# Reading an Arginine-Rich Groove: One Minibinder, Edit by Edit

The most distinctive feature of this site is an arginine on a target helix, flanked by more arginines and lysines and lying close to a loop that offers greasy surface. A good partner has to satisfy charge and hydrophobic contact at once. The target is a mesencephalic astrocyte-derived neurotrophic factor homolog from Pelagomonadales, and the binder is a 66-residue minibinder that meets it with two helices.

Target sequence: MLRRILLALALLATGEAAKAKADPKECEVCIANLEAIDKLIDKDEKTSKQSIMEAITKHCGDLQNEQPNPALNARDRKMCYYFEPIRAAIAQPFSTRMPKDRVCKRLKQSNGEICNVKYQVQVDNNLSDEEMLAQLKKKRVKELKGILNDRGVKCEGCLEKDDFIKKIMATNGMSTDF

Starting binder: QSEKDEMMEFLFEMFEEYLDMQERLKELLRSPDISEEDREELEMAYAMTEYALQMLEQLMERIAAQ

Computed backbone of the complex, before any changes:
Amino acid sequence: MLRRILLALALLATGEAAKAKADPKECEVCIANLEAIDKLIDKDEKTSKQSIMEAITKHCGDLQNEQPNPALNARDRKMCYYFEPIRAAIAQPFSTRMPKDRVCKRLKQSNGEICNVKYQVQVDNNLSDEEMLAQLKKKRVKELKGILNDRGVKCEGCLEKDDFIKKIMATNGMSTDF
Amino acid sequence: QSEKDEMMEFLFEMFEEYLDMQERLKELLRSPDISEEDREELEMAYAMTEYALQMLEQLMERIAAQ
Repeated sequence: MLRRILLALALLATGEAAKAKADPKECEVCIANLEAIDKLIDKDEKTSKQSIMEAITKHCGDLQNEQPNPALNARDRKMCYYFEPIRAAIAQPFSTRMPKDRVCKRLKQSNGEICNVKYQVQVDNNLSDEEMLAQLKKKRVKELKGILNDRGVKCEGCLEKDDFIKKIMATNGMSTDF
Repeated sequence: QSEKDEMMEFLFEMFEEYLDMQERLKELLRSPDISEEDREELEMAYAMTEYALQMLEQLMERIAAQ
């Protein structure tokens, strides 16, 4: 009985097919939001579960107050929807000071939706305008809208794909940072 | 201080290994083809990984608070 369990675990550890499906952007929104929360906590309070829980509440409250339009920053707002009822469960691994990707992997085990939230793929800010335009032209309008929404930018009067591209290029210094 | 930092890095790595193991066990448990005997064994292994994760969390929390 125990030997069969150990054999199964050993076979799982060597399974390359599961690793080949690994998503390098898995948990990216969870990670970004936990990093933002970490910046709100004073250096000497980063292991305090109470201070961490208060920072979660502040981060998510600030996000709601700064962006009253529900379409803007929608992915971060969705992450806060998952975070607020489980603040204590977040605070425990967070208080160990482990890397935030591992905090998010821990949370994933109880709610996989936490790691399924993803930002729209952003354009590299180091590209020339010509290179950036070329990349944006390859994207679908839905993807372009998602980029602006993740920046918290409303595209007023945008009717065609080129309108969204122009707005993205005009706001390329704004980020999803908090 | 340096020894504390090295110990924490080792524990963080162990924690991730157990997280990966737990996720793989969860994937196997979702398979419709497993026997009831294998399901019981996998559920016990899952419980063992959960216990290990909880123990590691408590240990790392205490070390981080020092």

The arginine is the target's Arg106. In the starting design, the binder's Phe15 and Leu19 on helix 1 and Glu50, Leu53 and Glu57 on helix 2 all touch it. Nearby, the binder's Phe12 covers the target's loop from Thr96 to Pro99, and its Glu16 and Glu23 pair with basic residues.

No laboratory experiment stands behind what follows: structures and outcomes alike are computed. Each variant is compared with the incumbent, the best design so far.

## 1. Gln22, Glu41 and Met60

Following alanine in place of Gln22, tryptophan in place of Glu41 and tyrosine in place of Met60, the complex with the target is predicted to be much less stable. The incumbent stays. Before the change, Gln22 on helix 1 packs against the target's Gln109, and Met60 near the end of helix 2 packs against its Thr96, while Glu41 only grazes Arg4. The variant's modelled pose is too uncertain to read contacts from, so the three mutations can't be told apart.

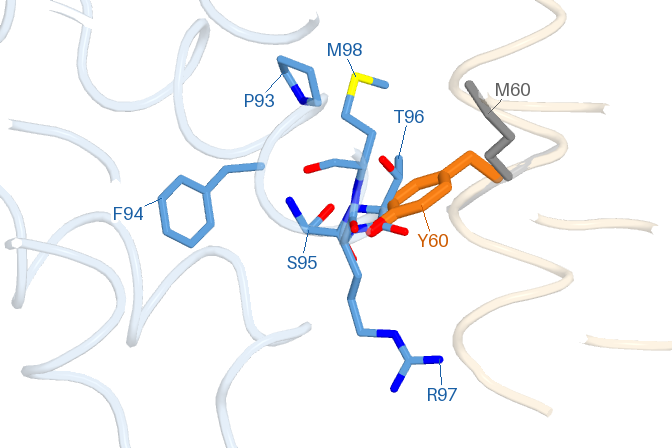
Tyrosine (orange) in place of the binder's Met60 (gray), laid onto the earlier design's pose, near the target's Thr96, Arg97 and Met98 (blue). Dashes in these pictures mark polar contacts in a single prediction; the description keeps to bonds found in a majority of the models.

## 2. Lys26

As a variant of the running best, asparagine in place of Lys26 is a stronger predicted binder of the target, and it becomes the incumbent. Residue 26 lies towards the end of helix 1, beside the target's Gln109. The lysine side chain hydrogen-bonds to that residue's backbone; the shorter asparagine hydrogen-bonds to its side chain instead. A likely benefit is removing a positive charge from a neighborhood already crowded with target lysines and arginines.

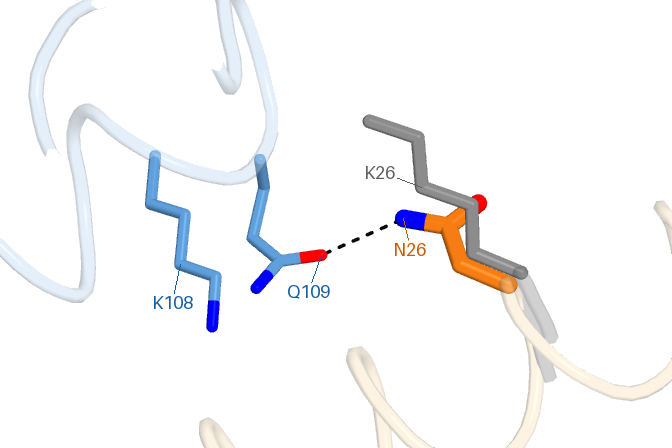
Asparagine in place of the binder's Lys26, with the target's Lys108 and Gln109.

## 3. Glu23 and Gln58

With glutamine in place of Glu23 and tryptophan in place of Gln58, the binder is predicted to underperform the running best by a wide margin. The incumbent stays. Glu23, on helix 1, forms a salt bridge with the target's Lys108. Glutamine hydrogen-bonds to the target's Gln109 instead, and Asn26 loses its own bond there. Tryptophan at 58, like the glutamine before it, only brushes the target's Gln92. Neutral glutamine cannot replace the charge pairing with Lys108, which may explain part of the loss, but the two mutations were made together.

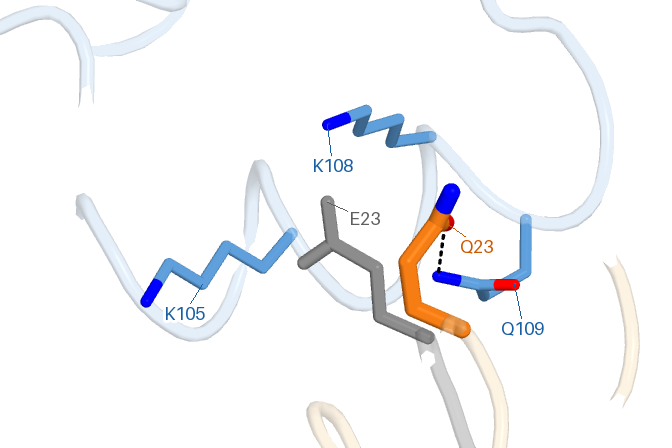
Glutamine in place of the binder's Glu23, with the target's Lys105, Lys108 and Gln109.

## 4. Leu19

When valine takes the place of Leu19, predicted contact with the target should persist at about the same strength. With no clear gain, the variant is not carried forward. Residue 19 sits mid-helix 1, over the target's Lys105 and Arg106. Valine keeps both contacts and adds Gln109, where Glu23's backbone and the side chains of Asn26 and Tyr46 also gain hydrogen bonds. Against that, Phe12 loses its packing on Arg97. Both side chains are hydrophobic, which probably makes the exchange mild.

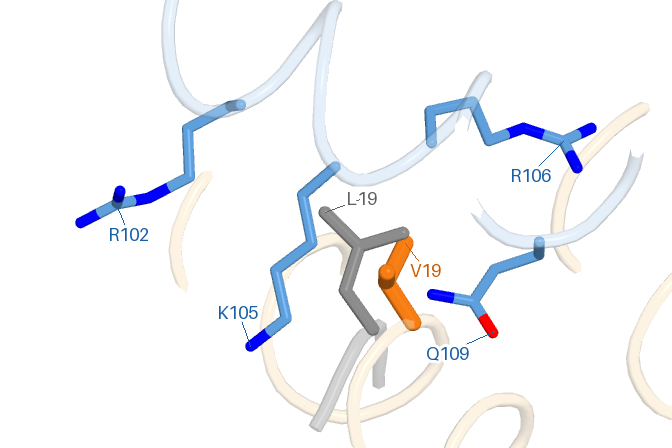
Valine in place of the binder's Leu19, with the target's Arg102, Lys105, Arg106 and Gln109.

## 5. Phe15

Isoleucine in place of Phe15 yields a binder that, compared to the running best, is predicted to grip the target far less firmly. The incumbent stays. Phe15 faces the target from helix 1, packing against both Met98 and Arg106. The variant has no trustworthy pose to show what replaces those contacts. A reasonable inference is that isoleucine, smaller and without an aromatic ring, cannot cover the same surface.

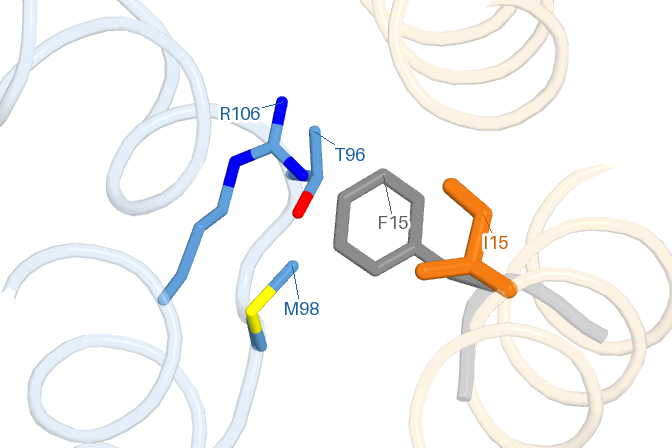
Isoleucine in place of the binder's Phe15, with the target's Thr96, Met98 and Arg106.

## 6. Met21 and Glu57

Following leucine in place of Met21 and lysine in place of Glu57, the complex with the target is predicted to be less stable. The incumbent stays. Met21 has no steady contact, and leucine there only skims the target's Leu9. Glu57, on helix 2, packs on Gln92 and forms a salt bridge with Arg106. Lysine turns instead to Thr47 and Ser95, making hydrogen bonds and packing against both. The whole pose shifts, and Phe15 leaves Met98 and Arg106 for Gln92. Lysine's positive charge is probably unwelcome near Arg106, though the paired mutations leave this unproven.

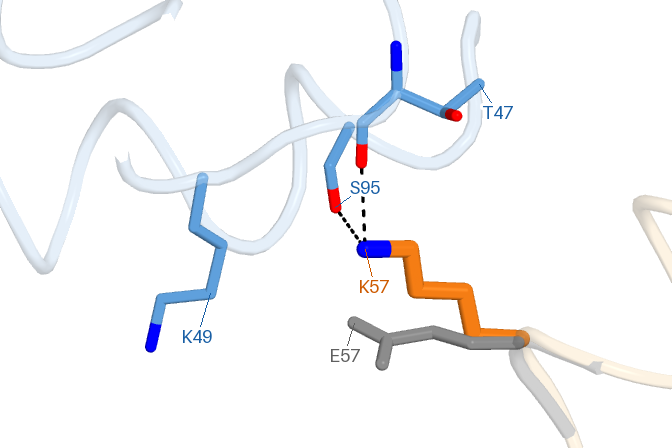
Lysine in place of the binder's Glu57, with the old binder laid onto the new pose, near the target's Thr47, Lys49 and Ser95.

## 7. Leu53 and Gln54

As a variant of the running best, methionine in place of Leu53 together with asparagine in place of Gln54 is a much weaker predicted binder of the target. The incumbent stays. Both positions lie mid-helix 2, near the target's Arg106. Methionine still packs on that arginine, asparagine gains a hydrogen bond to it, and Glu57 gains one to Gln92. On paper little is lost, so the contacts do not explain the drop.

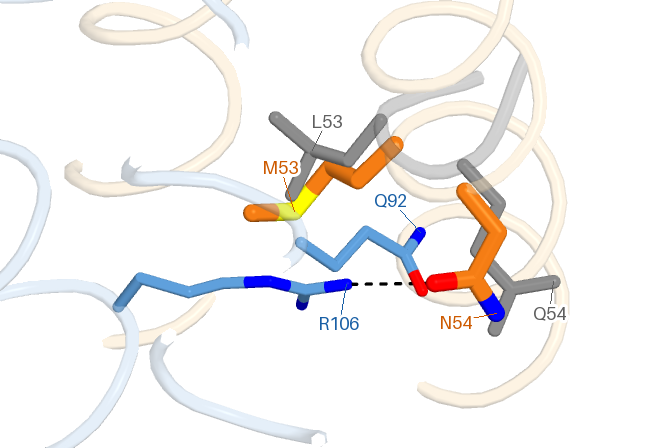
Methionine in place of the binder's Leu53 and asparagine in place of its Gln54, with the target's Gln92 and Arg106.

## 8. Glu23 and Leu53

With glutamine in place of Glu23 and methionine in place of Leu53, the binder is predicted to fall far short of the running best. The incumbent stays. In the incumbent, Glu23 pairs with the target's Lys108 and Leu53 packs on its Arg106. The variant's pose is unreliable, so the new contacts are unknown. Losing the negative charge opposite Lys108 is a plausible cost, but methionine's share cannot be separated.

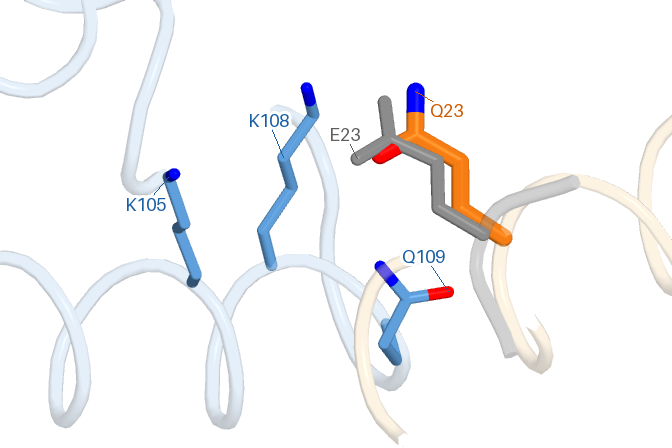
Glutamine in place of the binder's Glu23, with the target's Lys105, Lys108 and Gln109.

## 9. Leu53

When glutamine takes the place of Leu53, predicted contact with the target should weaken greatly. The incumbent stays. This time position 53 changes alone: a hydrophobic side chain packed on the target's Arg106 gives way to a polar one. The model settles on no dependable pose. The likely cost is the lost greasy surface on this face of helix 2, where the neighboring contact residue, Glu57, is charged.

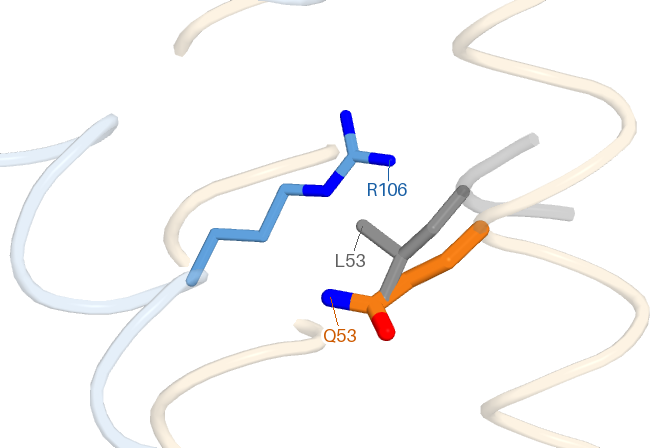
Glutamine in place of the binder's Leu53, with the target's Arg106.

## 10. Arg39, Leu53 and Glu57

Lysine in place of Arg39, glutamine in place of Leu53 and leucine in place of Glu57 yield a binder that, compared to the running best, is predicted to grip the target more firmly. It becomes the incumbent. Residue 39, early in helix 2, has no steady contact either way. Gln53 now hydrogen-bonds to the target's Arg106, while Leu57 packs on Gln92, Pro93 and Arg106. Glu50 loses its salt bridge with Arg106, but Glu37 gains one with Arg4. Leucine at 57 may supply the hydrophobic surface that glutamine at 53 gives up.

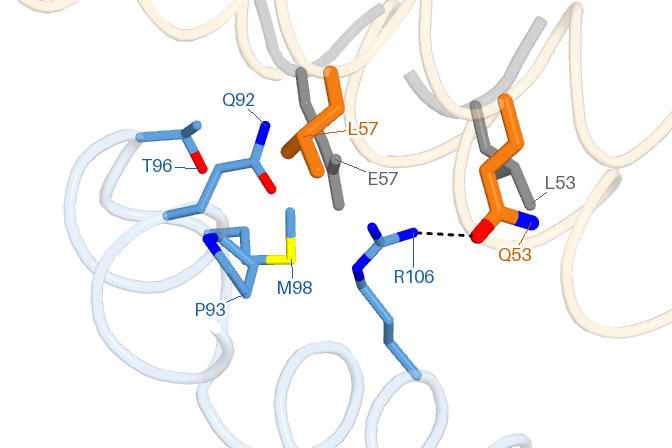
Leucine in place of the binder's Glu57 and glutamine in place of its Leu53, with the target's Gln92, Pro93, Met98 and Arg106.

## 11. Phe15 again

Following isoleucine in place of Phe15, now in the new background, the complex with the target is predicted to be much less stable. The incumbent stays. Phe15 still packs against the target's Met98 and Arg106 here, and again the variant has no reliable pose. The same inference holds: the smaller, non-aromatic side chain leaves too much of that surface uncovered.

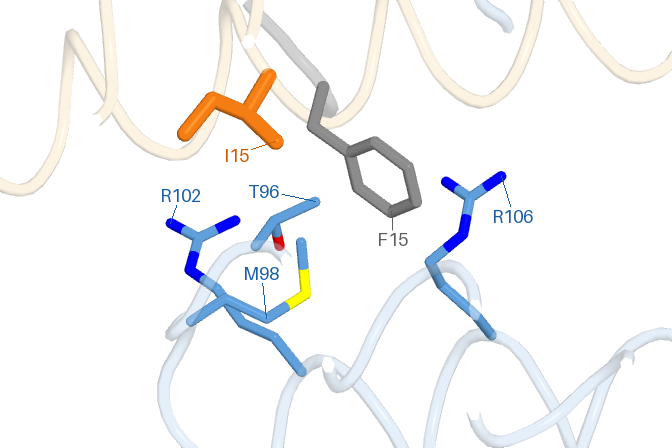
Isoleucine in place of the binder's Phe15 in the newer background, with the target's Met98, Arg102 and Arg106.

## 12. Leu57

As a variant of the running best, glutamate in place of Leu57 is a much weaker predicted binder of the target. The incumbent stays. This restores the original residue at 57 while keeping glutamine at 53. Leu57 had packed on the target's Gln92, Pro93 and Arg106; no trustworthy pose shows what glutamate does. Probably the helix now lacks hydrophobic surface, with neither position 53 nor 57 holding a leucine.

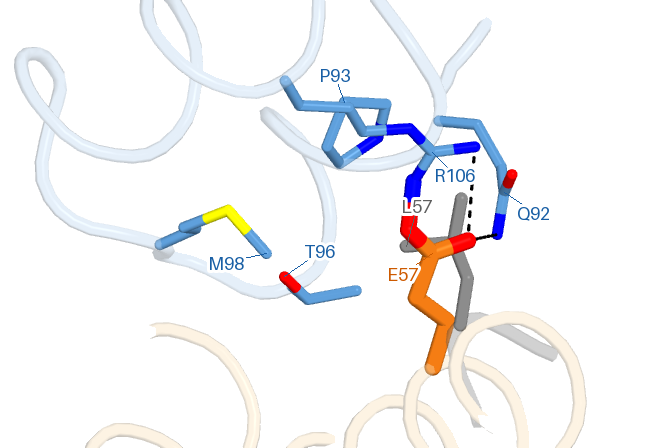
Glutamate in place of the binder's Leu57, with the target's Gln92, Pro93 and Arg106.

## 13. Leu19 and Ala64

With valine in place of Leu19 and valine in place of Ala64, the binder is predicted to outbind the running best, and it becomes the incumbent. Val19 gives up the target's Arg102 but keeps Lys105 and Arg106 and adds Gln109, where Glu23's backbone also gains a hydrogen bond. Near the end of helix 2, Ala64 touches only Thr96; Val64 reaches Thr47 as well. The larger hydrophobic side chain at 64 may help, though the two mutations arrive together.

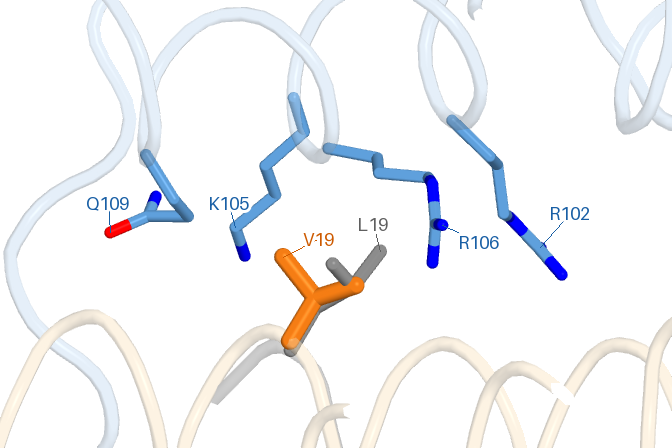
Valine in place of the binder's Leu19, with the target's Arg102, Lys105, Arg106 and Gln109.

## 14. Phe12, Glu16 and Glu41

When leucine replaces Phe12, proline replaces Glu16 and lysine replaces Glu41, predicted contact with the target should weaken greatly. The incumbent stays. Phe12 covers the target's Thr96 to Pro99, Glu16 forms a salt bridge with Arg102, and Glu41 now forms one with Arg3. The variant's pose is unreliable. Proline generally disrupts a helix, making it a plausible culprit, but the data cannot single it out.

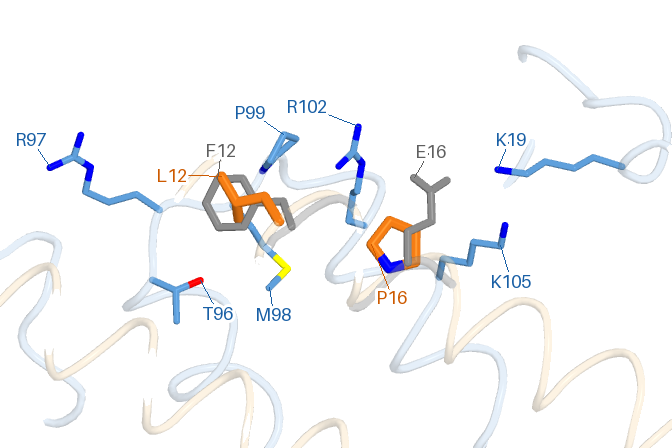
Leucine in place of the binder's Phe12 and proline in place of its Glu16, laid onto the earlier design's pose, near the target's Arg97, Met98, Pro99 and Arg102.

## 15. Met21, Gln22 and Glu41

Threonine in place of Met21, tyrosine in place of Gln22 and tyrosine in place of Glu41 yield a binder that, compared to the running best, is predicted to grip the target less firmly. The incumbent stays. Tyr22 still packs on the target's Gln109, but Asn26 and Glu23's backbone lose their hydrogen bonds there. Tyr41 makes no steady contact, ending the salt bridge with Arg3. That lost charge pairing is a likely contributor among three simultaneous changes.

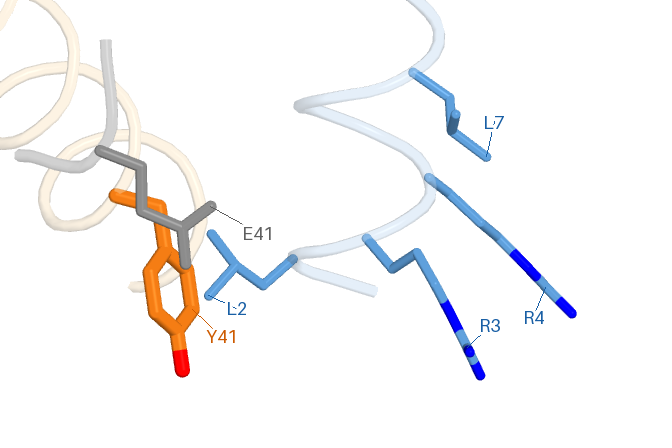
Tyrosine in place of the binder's Glu41, with the target's Arg3, Arg4 and Leu7.

## 16. Glu37, Ala45 and Val64

Following tryptophan in place of Glu37, valine in place of Ala45 and tryptophan in place of Val64, the complex with the target is predicted to be much less stable. The incumbent stays. Glu37 forms a salt bridge with the target's Arg3, Ala45 has no steady contact, and Val64 packs on Thr47 and Thr96. Tryptophan may simply be too bulky at 64, but with no dependable pose, the blame cannot be assigned.

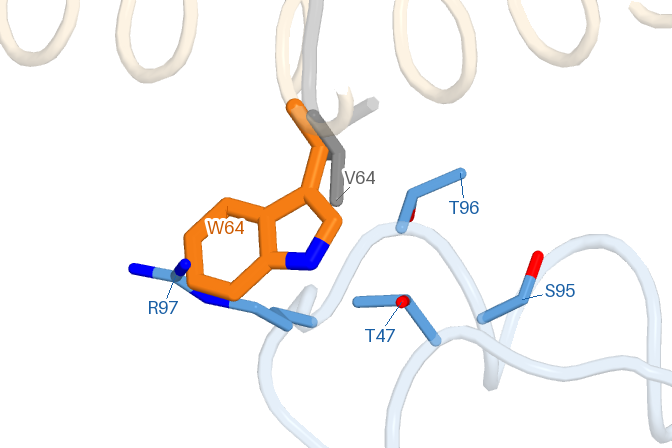
Tryptophan in place of the binder's Val64, laid onto the earlier design's pose, near the target's Thr47, Ser95 and Thr96.

## 17. Glu41

As a variant of the running best, leucine in place of Glu41 is a weaker predicted binder of the target. The incumbent stays. Here position 41, in the first half of helix 2, is tested alone. Glutamate packs on and pairs with the target's Arg3; leucine makes no steady contact. The simplest inference is that an uncharged side chain forfeits the attraction to Arg3.

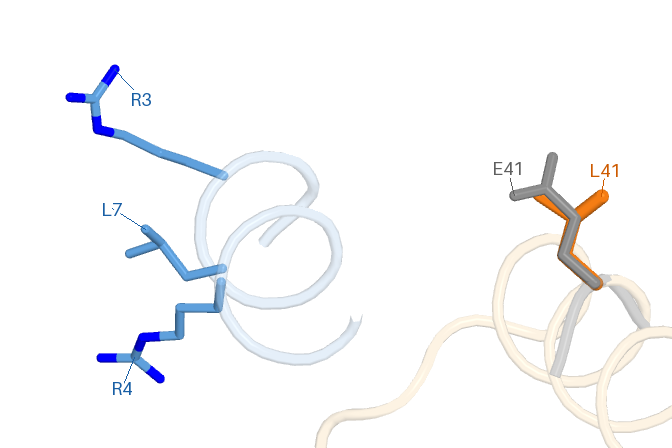
Leucine in place of the binder's Glu41, with the target's Arg3, Arg4 and Leu7.

## 18. Phe15, Glu16 and Val19

With histidine in place of Phe15, glutamine in place of Glu16 and isoleucine in place of Val19, the binder is predicted to underperform the running best by a wide margin. The incumbent stays. These helix 1 residues cover the target's Met98 and Arg106, pair with Arg102, and pack along Lys105 to Gln109. No reliable pose shows the replacements. Histidine is smaller and more polar than phenylalanine, a plausible weakness, but the three effects are entangled.

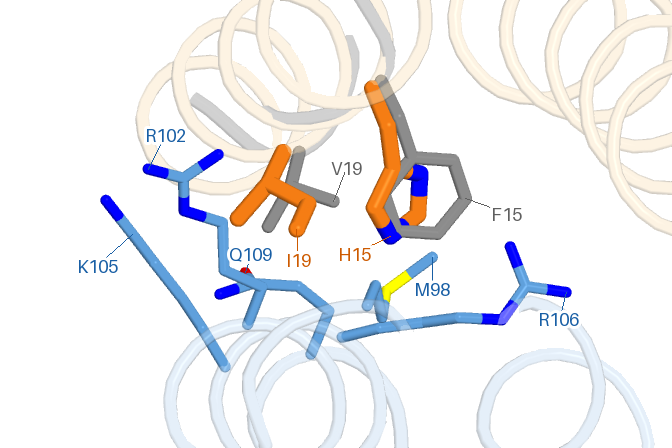
Histidine in place of the binder's Phe15 and isoleucine in place of its Val19, laid onto the earlier design's pose, near the target's Met98, Arg102 and Arg106.

## The final design

The best design is therefore the variant from trial 13, predicted to bind far more strongly than the starting one. It carries Val19, Asn26, Lys39, Gln53, Leu57 and Val64.

Final binder: QSEKDEMMEFLFEMFEEYVDMQERLNELLRSPDISEEDKEELEMAYAMTEYAQQMLLQLMERIVAQ

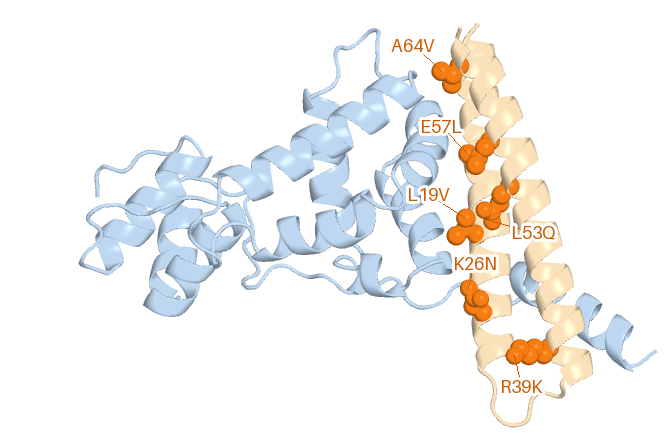
The whole final complex, with the target in pale blue, the binder in pale orange, and the side chains that differ from the start as orange spheres.

## What this target wants from a binder

The predictions favor a large, hydrophobic aromatic at position 15, against the target's Met98 and Arg106: isoleucine fails there alone in two backgrounds. Phe12 covers the neighboring loop and looks worth keeping, though it was only changed alongside other residues.

Around this core, the target's basic residues call for acidic partners. Glu41 opposite Arg3 has the clearest support, since leucine alone weakens the predicted binding. Glu23 opposite Lys108, Glu16 opposite Arg102 and Glu37 opposite Arg3 fit the same pattern, with less certainty because their changes came in combinations. At 26, a neutral asparagine facing Gln109 is favored over lysine.

On helix 2, positions 53 and 57 are best read together. Glutamine at 53 is predicted to fail beside Glu57 but to work beside Leu57, so keep a leucine at one of them. Valine suits position 19 about as well as leucine did in an early background, and valine at 64 belongs to a favorable pair.

What to avoid: shrinking Phe15, removing the negative charge at 41, and, more tentatively, putting lysine at 57, proline in helix 1 or tryptophan at 64.